Client: The target is a DUF6074 family protein from an unclassified Mesorhizobium. Its site is a helical surface that mixes hydrophobic and charged side chains, and the binder is a 71-residue minibinder.

Target sequence: MCIPLYRQRRIVSVVAEALSSKDGEHANRFLRQTARNLLRQLVASGVAVETAEEEVRMLLYVVLGEMQRNSVGGRK

Starting binder: MSPEEVEAEAEELLGISVEDMSFEDFKRGYRAIVRLKRLLASSSSSAARARYRRQIRRLEKKLFKYLIHDQ

The two are predicted to dock like this:
């Protein structure tokens, strides 16, 4: 499976919005489940494990950054 | 936040076992990595740069383990 930059941005927006609407344990579970699912899908598509881990890590950097921008008016 | 405060927070987070890490600790870890990368980019001290790189790598590894750790 190929994950082009444009597709990652759509996933980023959906995941960031979903995380922003969740609290505590729900956000934690969602994030962990999302990370595991993406890793599994990449490996299943033939991506080397180390590369798949880097892709998931990069996605999370962008997602967490998106959440911070979306919550500029909100306190954390 | 001063470089000393950034490094101190990074070391505190590295001292938390993955099993005891909270989602709040995870988010703190992410922010610490971002701050360390900024310090690395602006530092000319080879000793400081080496410390920042090591802290970044260790945090990245720990936070990833947190994500894939079976609940």
């Amino acid at each position: 499976m190929c994950i082009p930059l444009y597709r990652q941005r759509r996933i980023v927006s959906v995941v960031a919005e979903a995380l922003s609407s969740k609290d505590g344990e729900h956000a934690n579970r969602f994030l962990r489940q999302t990370a595991r699912n993406l890793l599994r899908q990449l490996v299943a598509s033939g991506v080397a494990v180390e590369t798949a881990e880097e892709e998931v890590r990069m996605l999370l950097y962008v997602v967490l950054g998106e959440m911070q921008r979306n919550s500029v008016g909100g306190r954390k | 936040m001063s470089p000393e405060e950034v490094e101190a927070e990074a070391e505190e987070l590295l001292g938390i076992s993955v099993e005891d890490m909270s989602f709040e600790d995870f988010k703190r870890g992410y922010r610490a990595i971002v701050r360390l990368k900024r310090l690395l980019a602006s530092s000319s001290s080879s000793a400081a740069r080496a410390r920042y790189r090591r802290q970044i790598r260790r945090l990245e590894k720990k936070l990833f383990k947190y994500l894939i750790h079976d609940q």

Consultant: Every structure here is computed, and each substitution's effect is deduced from a modelled interface, not measured. Each variant is built on and compared with the incumbent, the best design so far.

Client: What happens with F23Q, F26D and R31Q, in helix 2?

Consultant: The variant ranks far lower, with no reliable pose. Binder Phe23 originally lies against target Ala27, Asn28 and Leu31, and Phe26 against target Leu31 and Leu64, while binder Arg31 grazes target Gln68. Polar replacements probably cover those leucines poorly.

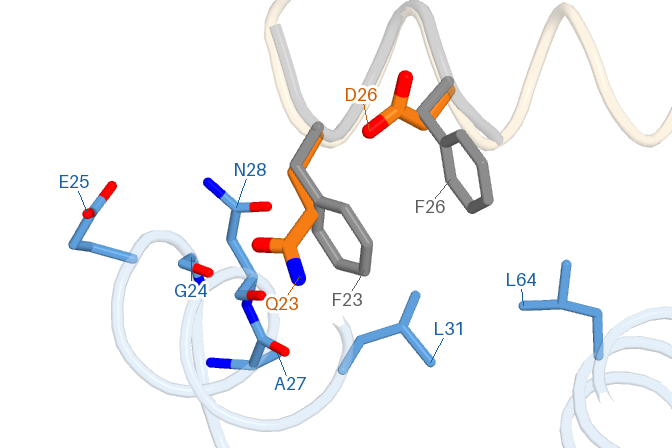
F23Q and F26D are overlaid on the earlier pose near target Leu31 and Leu64, with old side chains gray, new ones orange and target residues blue. The close-ups each come from a single predicted structure, whose polar contacts are dashed; the text goes by what most predictions agree on, which may be fewer bonds.

Client: And Y66W alone, in helix 3?

Consultant: Predicted affinity decreases sharply. Binder Tyr66 hydrogen-bonds to target Asn28 and meets target Arg32 through packing and a backbone hydrogen bond. Tryptophan is bulkier and lacks the hydroxyl, but the pose becomes too uncertain to show what matters here.

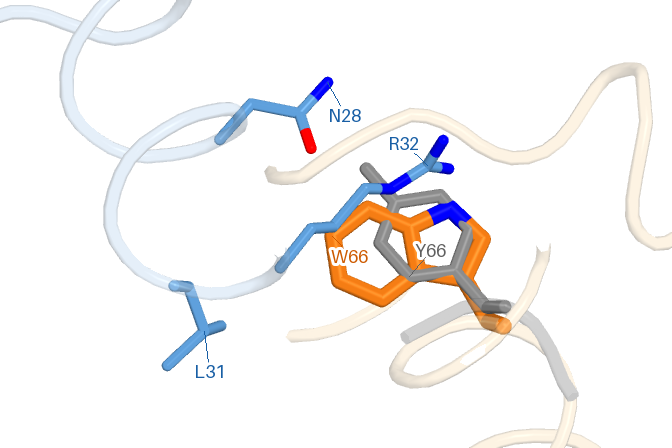
Y66W is shown beside target Asn28, Leu31 and Arg32.

Client: What about L67W, I68A and H69D, at that helix's end?

Consultant: This ranks far lower and cannot be placed confidently. Binder Leu67 nestles among target Leu31, Ala35 and Leu60, where tryptophan may not fit. Also replaced are binder Ile68, which brushes target Arg36 and Leu39, and binder His69, which has a backbone hydrogen bond with that arginine.

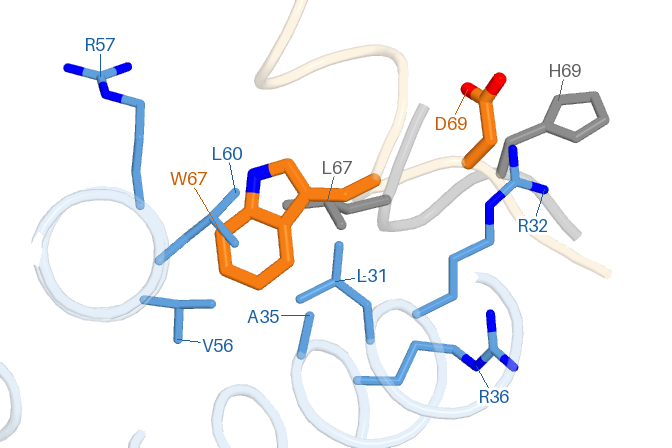
L67W and H69D appear with target Leu31, Ala35, Arg36 and Leu60.

Client: How do K37H and L67E fare?

Consultant: They rank far lower, leaving the pose unresolved. Binder Lys37, in helix 2, only skims target Tyr61, so the likelier cause is the charge that replaces binder Leu67 in hydrophobic surroundings.

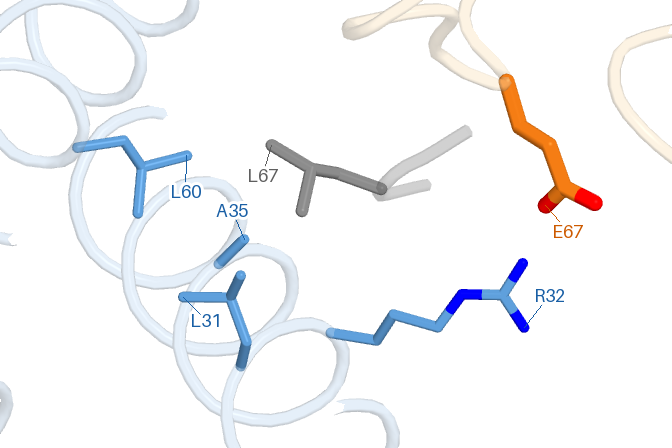
L67E is overlaid on the earlier pose near target Leu31, Ala35 and Leu60.

Client: What does F23Y do?

Consultant: Predicted affinity increases, making this the incumbent. Binder Tyr23 keeps the ring against target Ala27 and Asn28, trading target Leu31 for Gly24. Its hydroxyl may suit this more polar spot, although no new hydrogen bond appears.

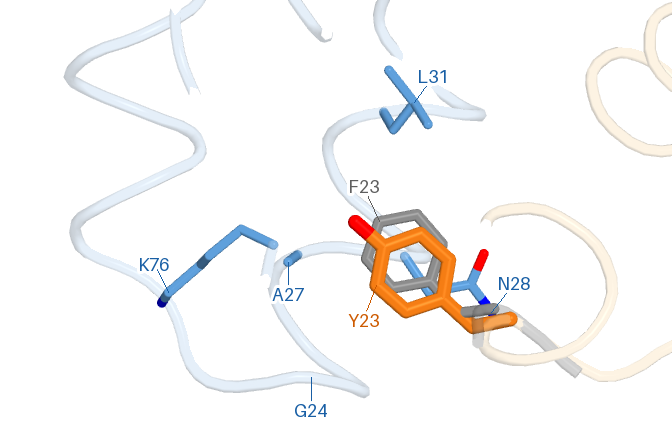
F23Y is shown with target Gly24, Ala27, Asn28 and Leu31.

Client: Suppose Y23F comes with K37E and Y66K?

Consultant: That ranks far lower, without a dependable pose. It undoes the previous gain and reverses a charge near target Tyr61. It also replaces binder Tyr66 with a lysine that target Arg32 could repel.

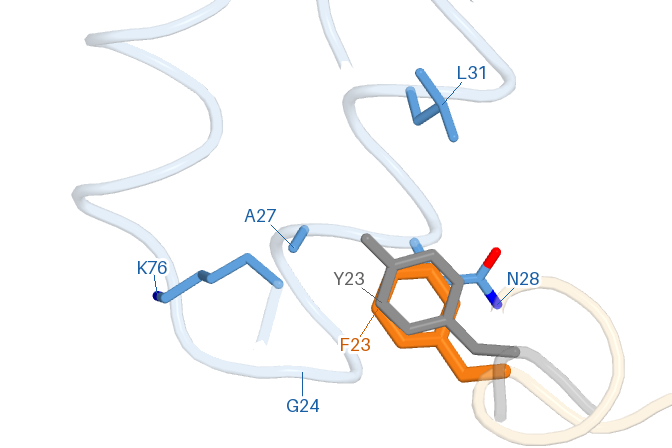
Y23F is overlaid on the earlier pose beside target Gly24, Ala27 and Asn28.

Client: And K61R, in helix 3?

Consultant: The ranking is essentially unchanged, so the incumbent stays. Both side chains are positive, and neither touches the target consistently.

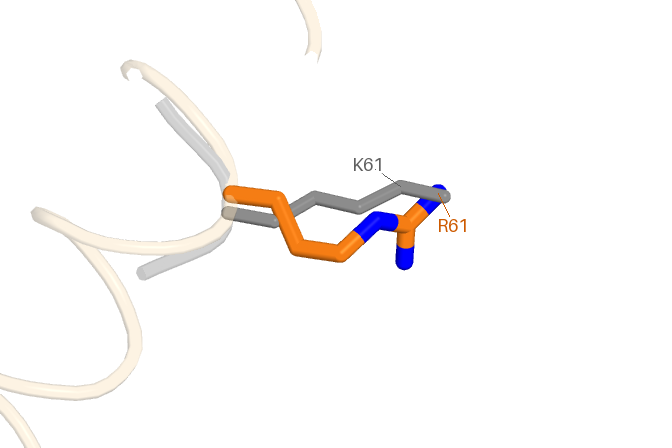
K61R is shown with no target residue close enough to draw.

Client: What of K27M, Y66W and I68F?

Consultant: The variant ranks lower, and its placement is uncertain. In the incumbent, binder Lys27 grazes target Arg75 and Lys76, and binder Ile68 rests on target Arg36. Y66W is a suspect, given its result alone, but the three effects cannot be separated.

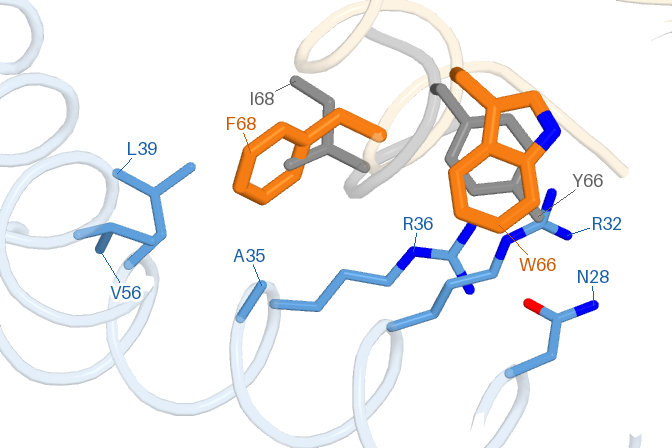
Y66W and I68F appear near target Asn28, Arg32, Arg36 and Leu39.

Client: How about E60L and F64M, both in helix 3?

Consultant: Predicted affinity decreases greatly, and no trustworthy pose emerges. Binder Glu60 lies against target Arg57 and hydrogen-bonds to target Tyr61, a bond leucine's side chain cannot make. Methionine also removes the binder Phe64 ring that covers target Glu53 and Val56. Either loss could matter.

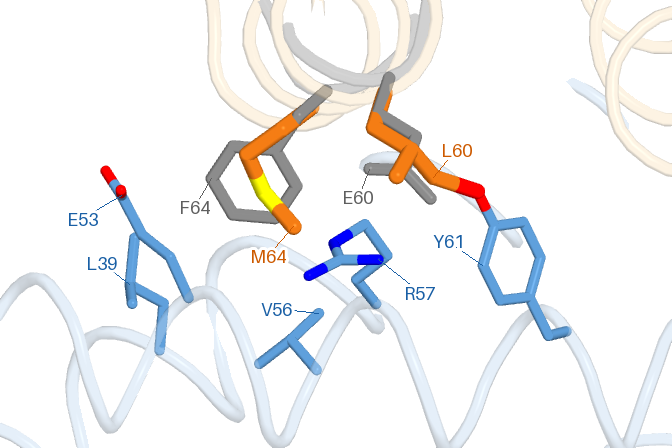
E60L and F64M are shown with target Glu53, Val56, Arg57 and Tyr61.

Client: What follows from V18M, Y30L and I68F?

Consultant: This variant ranks higher, and all three substitutions carry forward. Where binder Ile68 meets only target Arg36, Phe68 also reaches target Ala35, Leu39 and Val56, plausibly burying more hydrophobic surface. Binder Leu30 keeps the packing on target Tyr61 and Leu64 but loses a hydrogen bond to the backbone of target Gly65. Binder Met18, in a loop, makes no lasting contact. None earns sole credit.

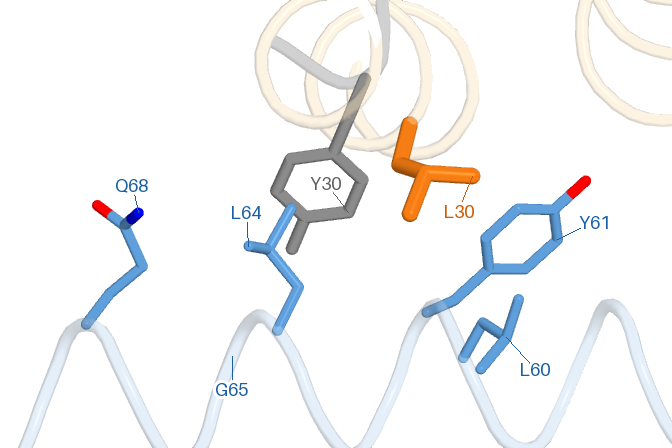
Y30L is shown near target Tyr61, Leu64 and Gly65.

Client: And E60D, F68Y and D70T?

Consultant: They rank far lower. Binder Asp60 preserves the salt bridge to target Arg57 and the hydrogen bond to target Tyr61. However, binder Tyr68 loses target Val56, perhaps because its hydroxyl suits that hydrophobic patch poorly. Binder Thr70 gives up faint contacts with target Arg32 and Arg36, and binder Val34 and Lys37 stop packing against target Tyr61.

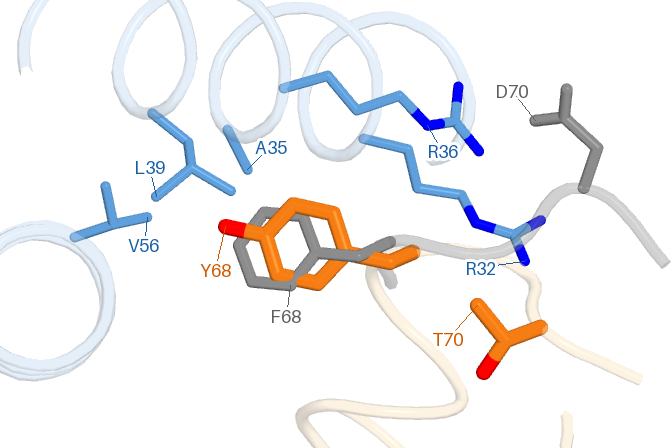
F68Y and D70T appear with target Arg32, Arg36, Leu39 and Val56.

Client: What about Y23I, F26L and I33V, along helix 2?

Consultant: Predicted affinity decreases steeply, with no credible pose. Binder Tyr23 covers target Gly24, Ala27 and Asn28, while binder Phe26 and Ile33 touch target Leu31 and Tyr61 respectively. The replacements are hydrophobic but smaller, so they may not reach.

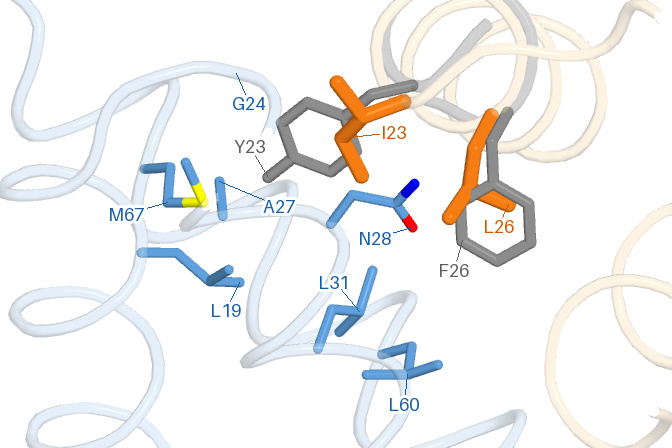
Y23I and F26L are shown beside target Ala27, Asn28 and Leu31.

Client: What does D70H do, in the terminal loop?

Consultant: It ranks about level and is not kept. Binder Asp70 only brushes target Arg32 and Arg36, and histidine finds no steady partner. Elsewhere, binder Phe68 gains target Glu53, while hydrogen bonds to target Asn28 and Gln68 disappear.

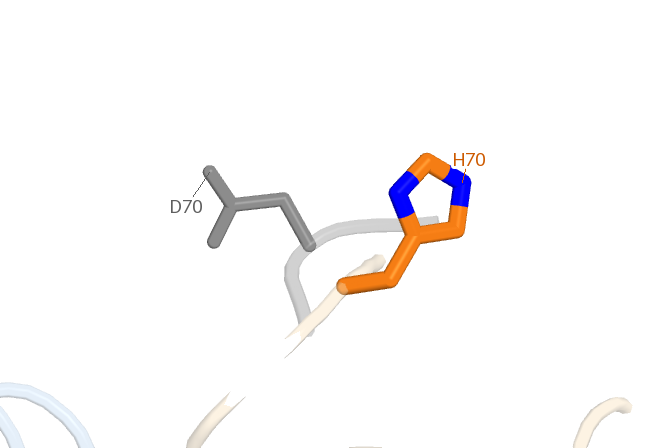
D70H is shown with the old binder overlaid on the new pose and no target residue near enough to draw.

Client: How do S17P, Y66W and H69Y fare?

Consultant: Predicted affinity increases greatly, giving a new incumbent. Binder Tyr69 packs against and hydrogen-bonds to target Glu53, whereas His69 has a backbone hydrogen bond with target Arg36. Binder Phe68 now makes such a bond instead, and binder Asp70 adds one with target Arg32. Binder Trp66 leans on that same Arg32 but lacks the bond to target Asn28, and Pro17, in a binder loop, makes no steady contact. The new tyrosine may drive the gain, though nothing isolates it, and tryptophan's effect seems to depend on its neighbours.

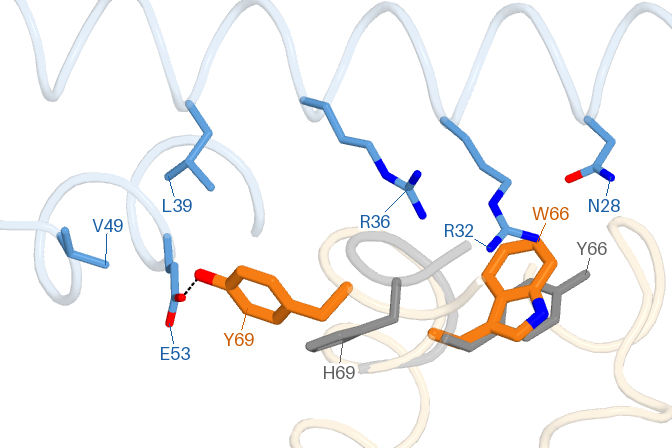
Y66W and H69Y appear with target Asn28, Arg32, Arg36 and Glu53.

Client: And G15R, S22N and V34A?

Consultant: The variant ranks far lower. Binder positions 15, in helix 1, and 22, in a loop, have no stable target contact before or after, and V34A removes only a light touch on target Tyr61. Binder Glu60 loses its packing and salt bridge with target Arg57, but the local contacts do not explain why.

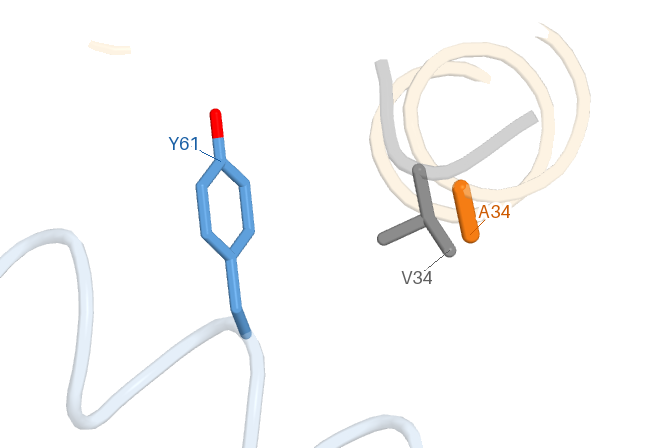
V34A is shown beside target Tyr61.

Client: What happens with K27M and D70H together?

Consultant: The pair ranks higher and joins the incumbent. In helix 2, binder Lys27 merely skims target Leu64, whereas Met27 settles against target Met67. Binder His70 keeps backbone hydrogen bonds with target Arg32 and Arg36 but loses the salt bridge to the former. Since D70H alone is roughly neutral in an earlier design, the hydrophobic methionine contact is the likelier benefit.

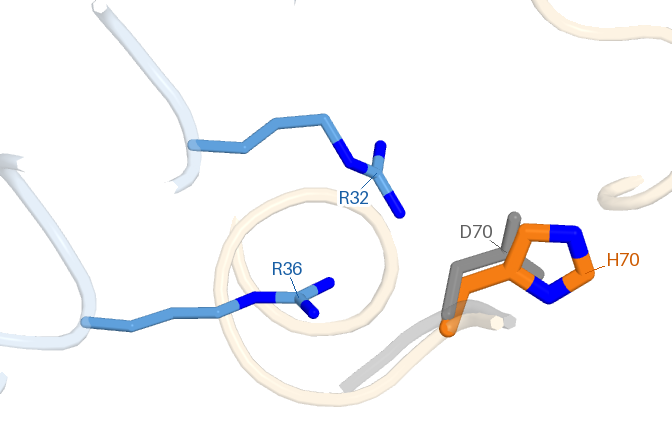
D70H is shown with target Arg32 and Arg36.

Client: What about E60D, W66Y and Y69V?

Consultant: Predicted affinity decreases markedly. Binder Val69 loses both the packing and the hydrogen bond with target Glu53, and binder Tyr66 leaves target Arg32, only grazing target Asn28. Those losses could explain it. Binder Asp60 keeps glutamate's contacts, yet both variants containing it rank far lower, so it may contribute.

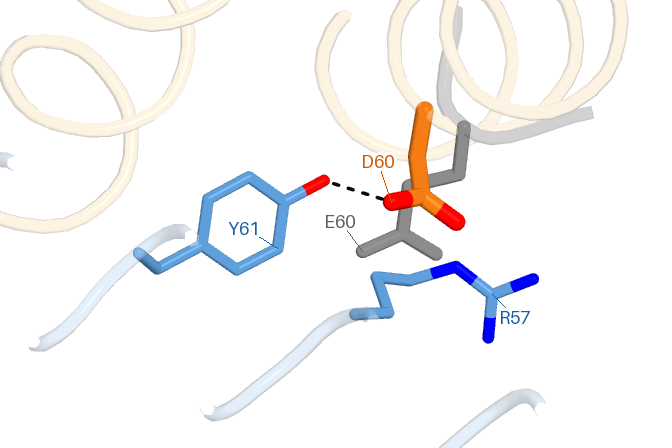
E60D appears beside target Arg57 and Tyr61.

Client: Which design is best overall?

Consultant: The one carrying S17P, V18M, F23Y, K27M, Y30L, Y66W, I68F, H69Y and D70H. It ranks far higher than the start, and its interface is predicted with confidence.

Final binder: MSPEEVEAEAEELLGIPMEDMSYEDFMRGLRAIVRLKRLLASSSSSAARARYRRQIRRLEKKLFKWLFYHQ

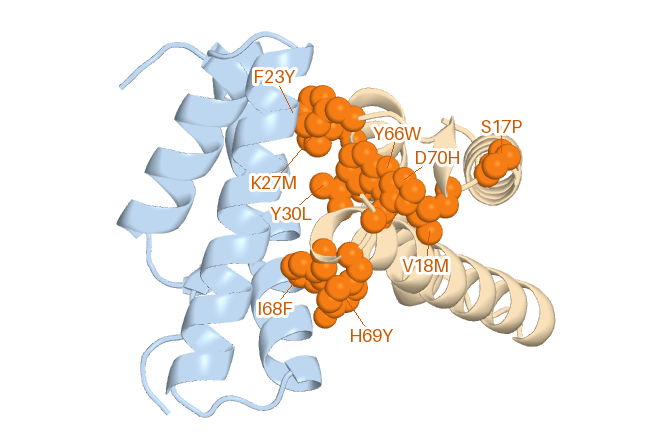
The final complex shows the target in pale blue and the binder in pale orange, with side chains that differ from the start as orange spheres.

Client: So what does this target want from a binder?

Consultant: The predictions favor broad hydrophobic packing from two helices. On binder helix 2, that means aromatic rings at 23 and 26 over target Leu31, methionine at 27 against target Met67, and aliphatic side chains at 30 and 33 beside target Tyr61.

On binder helix 3, they favor Phe64, Leu67 and Phe68 to cover target Leu31, Ala35, Leu39, Val56 and Leu60. Polar anchors come from binder Glu60, paired with target Arg57 and Tyr61, and binder Tyr69, paired with target Glu53, plus backbone hydrogen bonds with target Arg32 and Arg36. Binder Trp66 appears in higher-ranking designs only alongside Phe68 and Tyr69.

They disfavor charged or polar groups at binder positions 26, 67 and 68, extra bulk at 67, and smaller side chains along helix 2's contact face. Those cautions come from combined substitutions, so each remains an inference.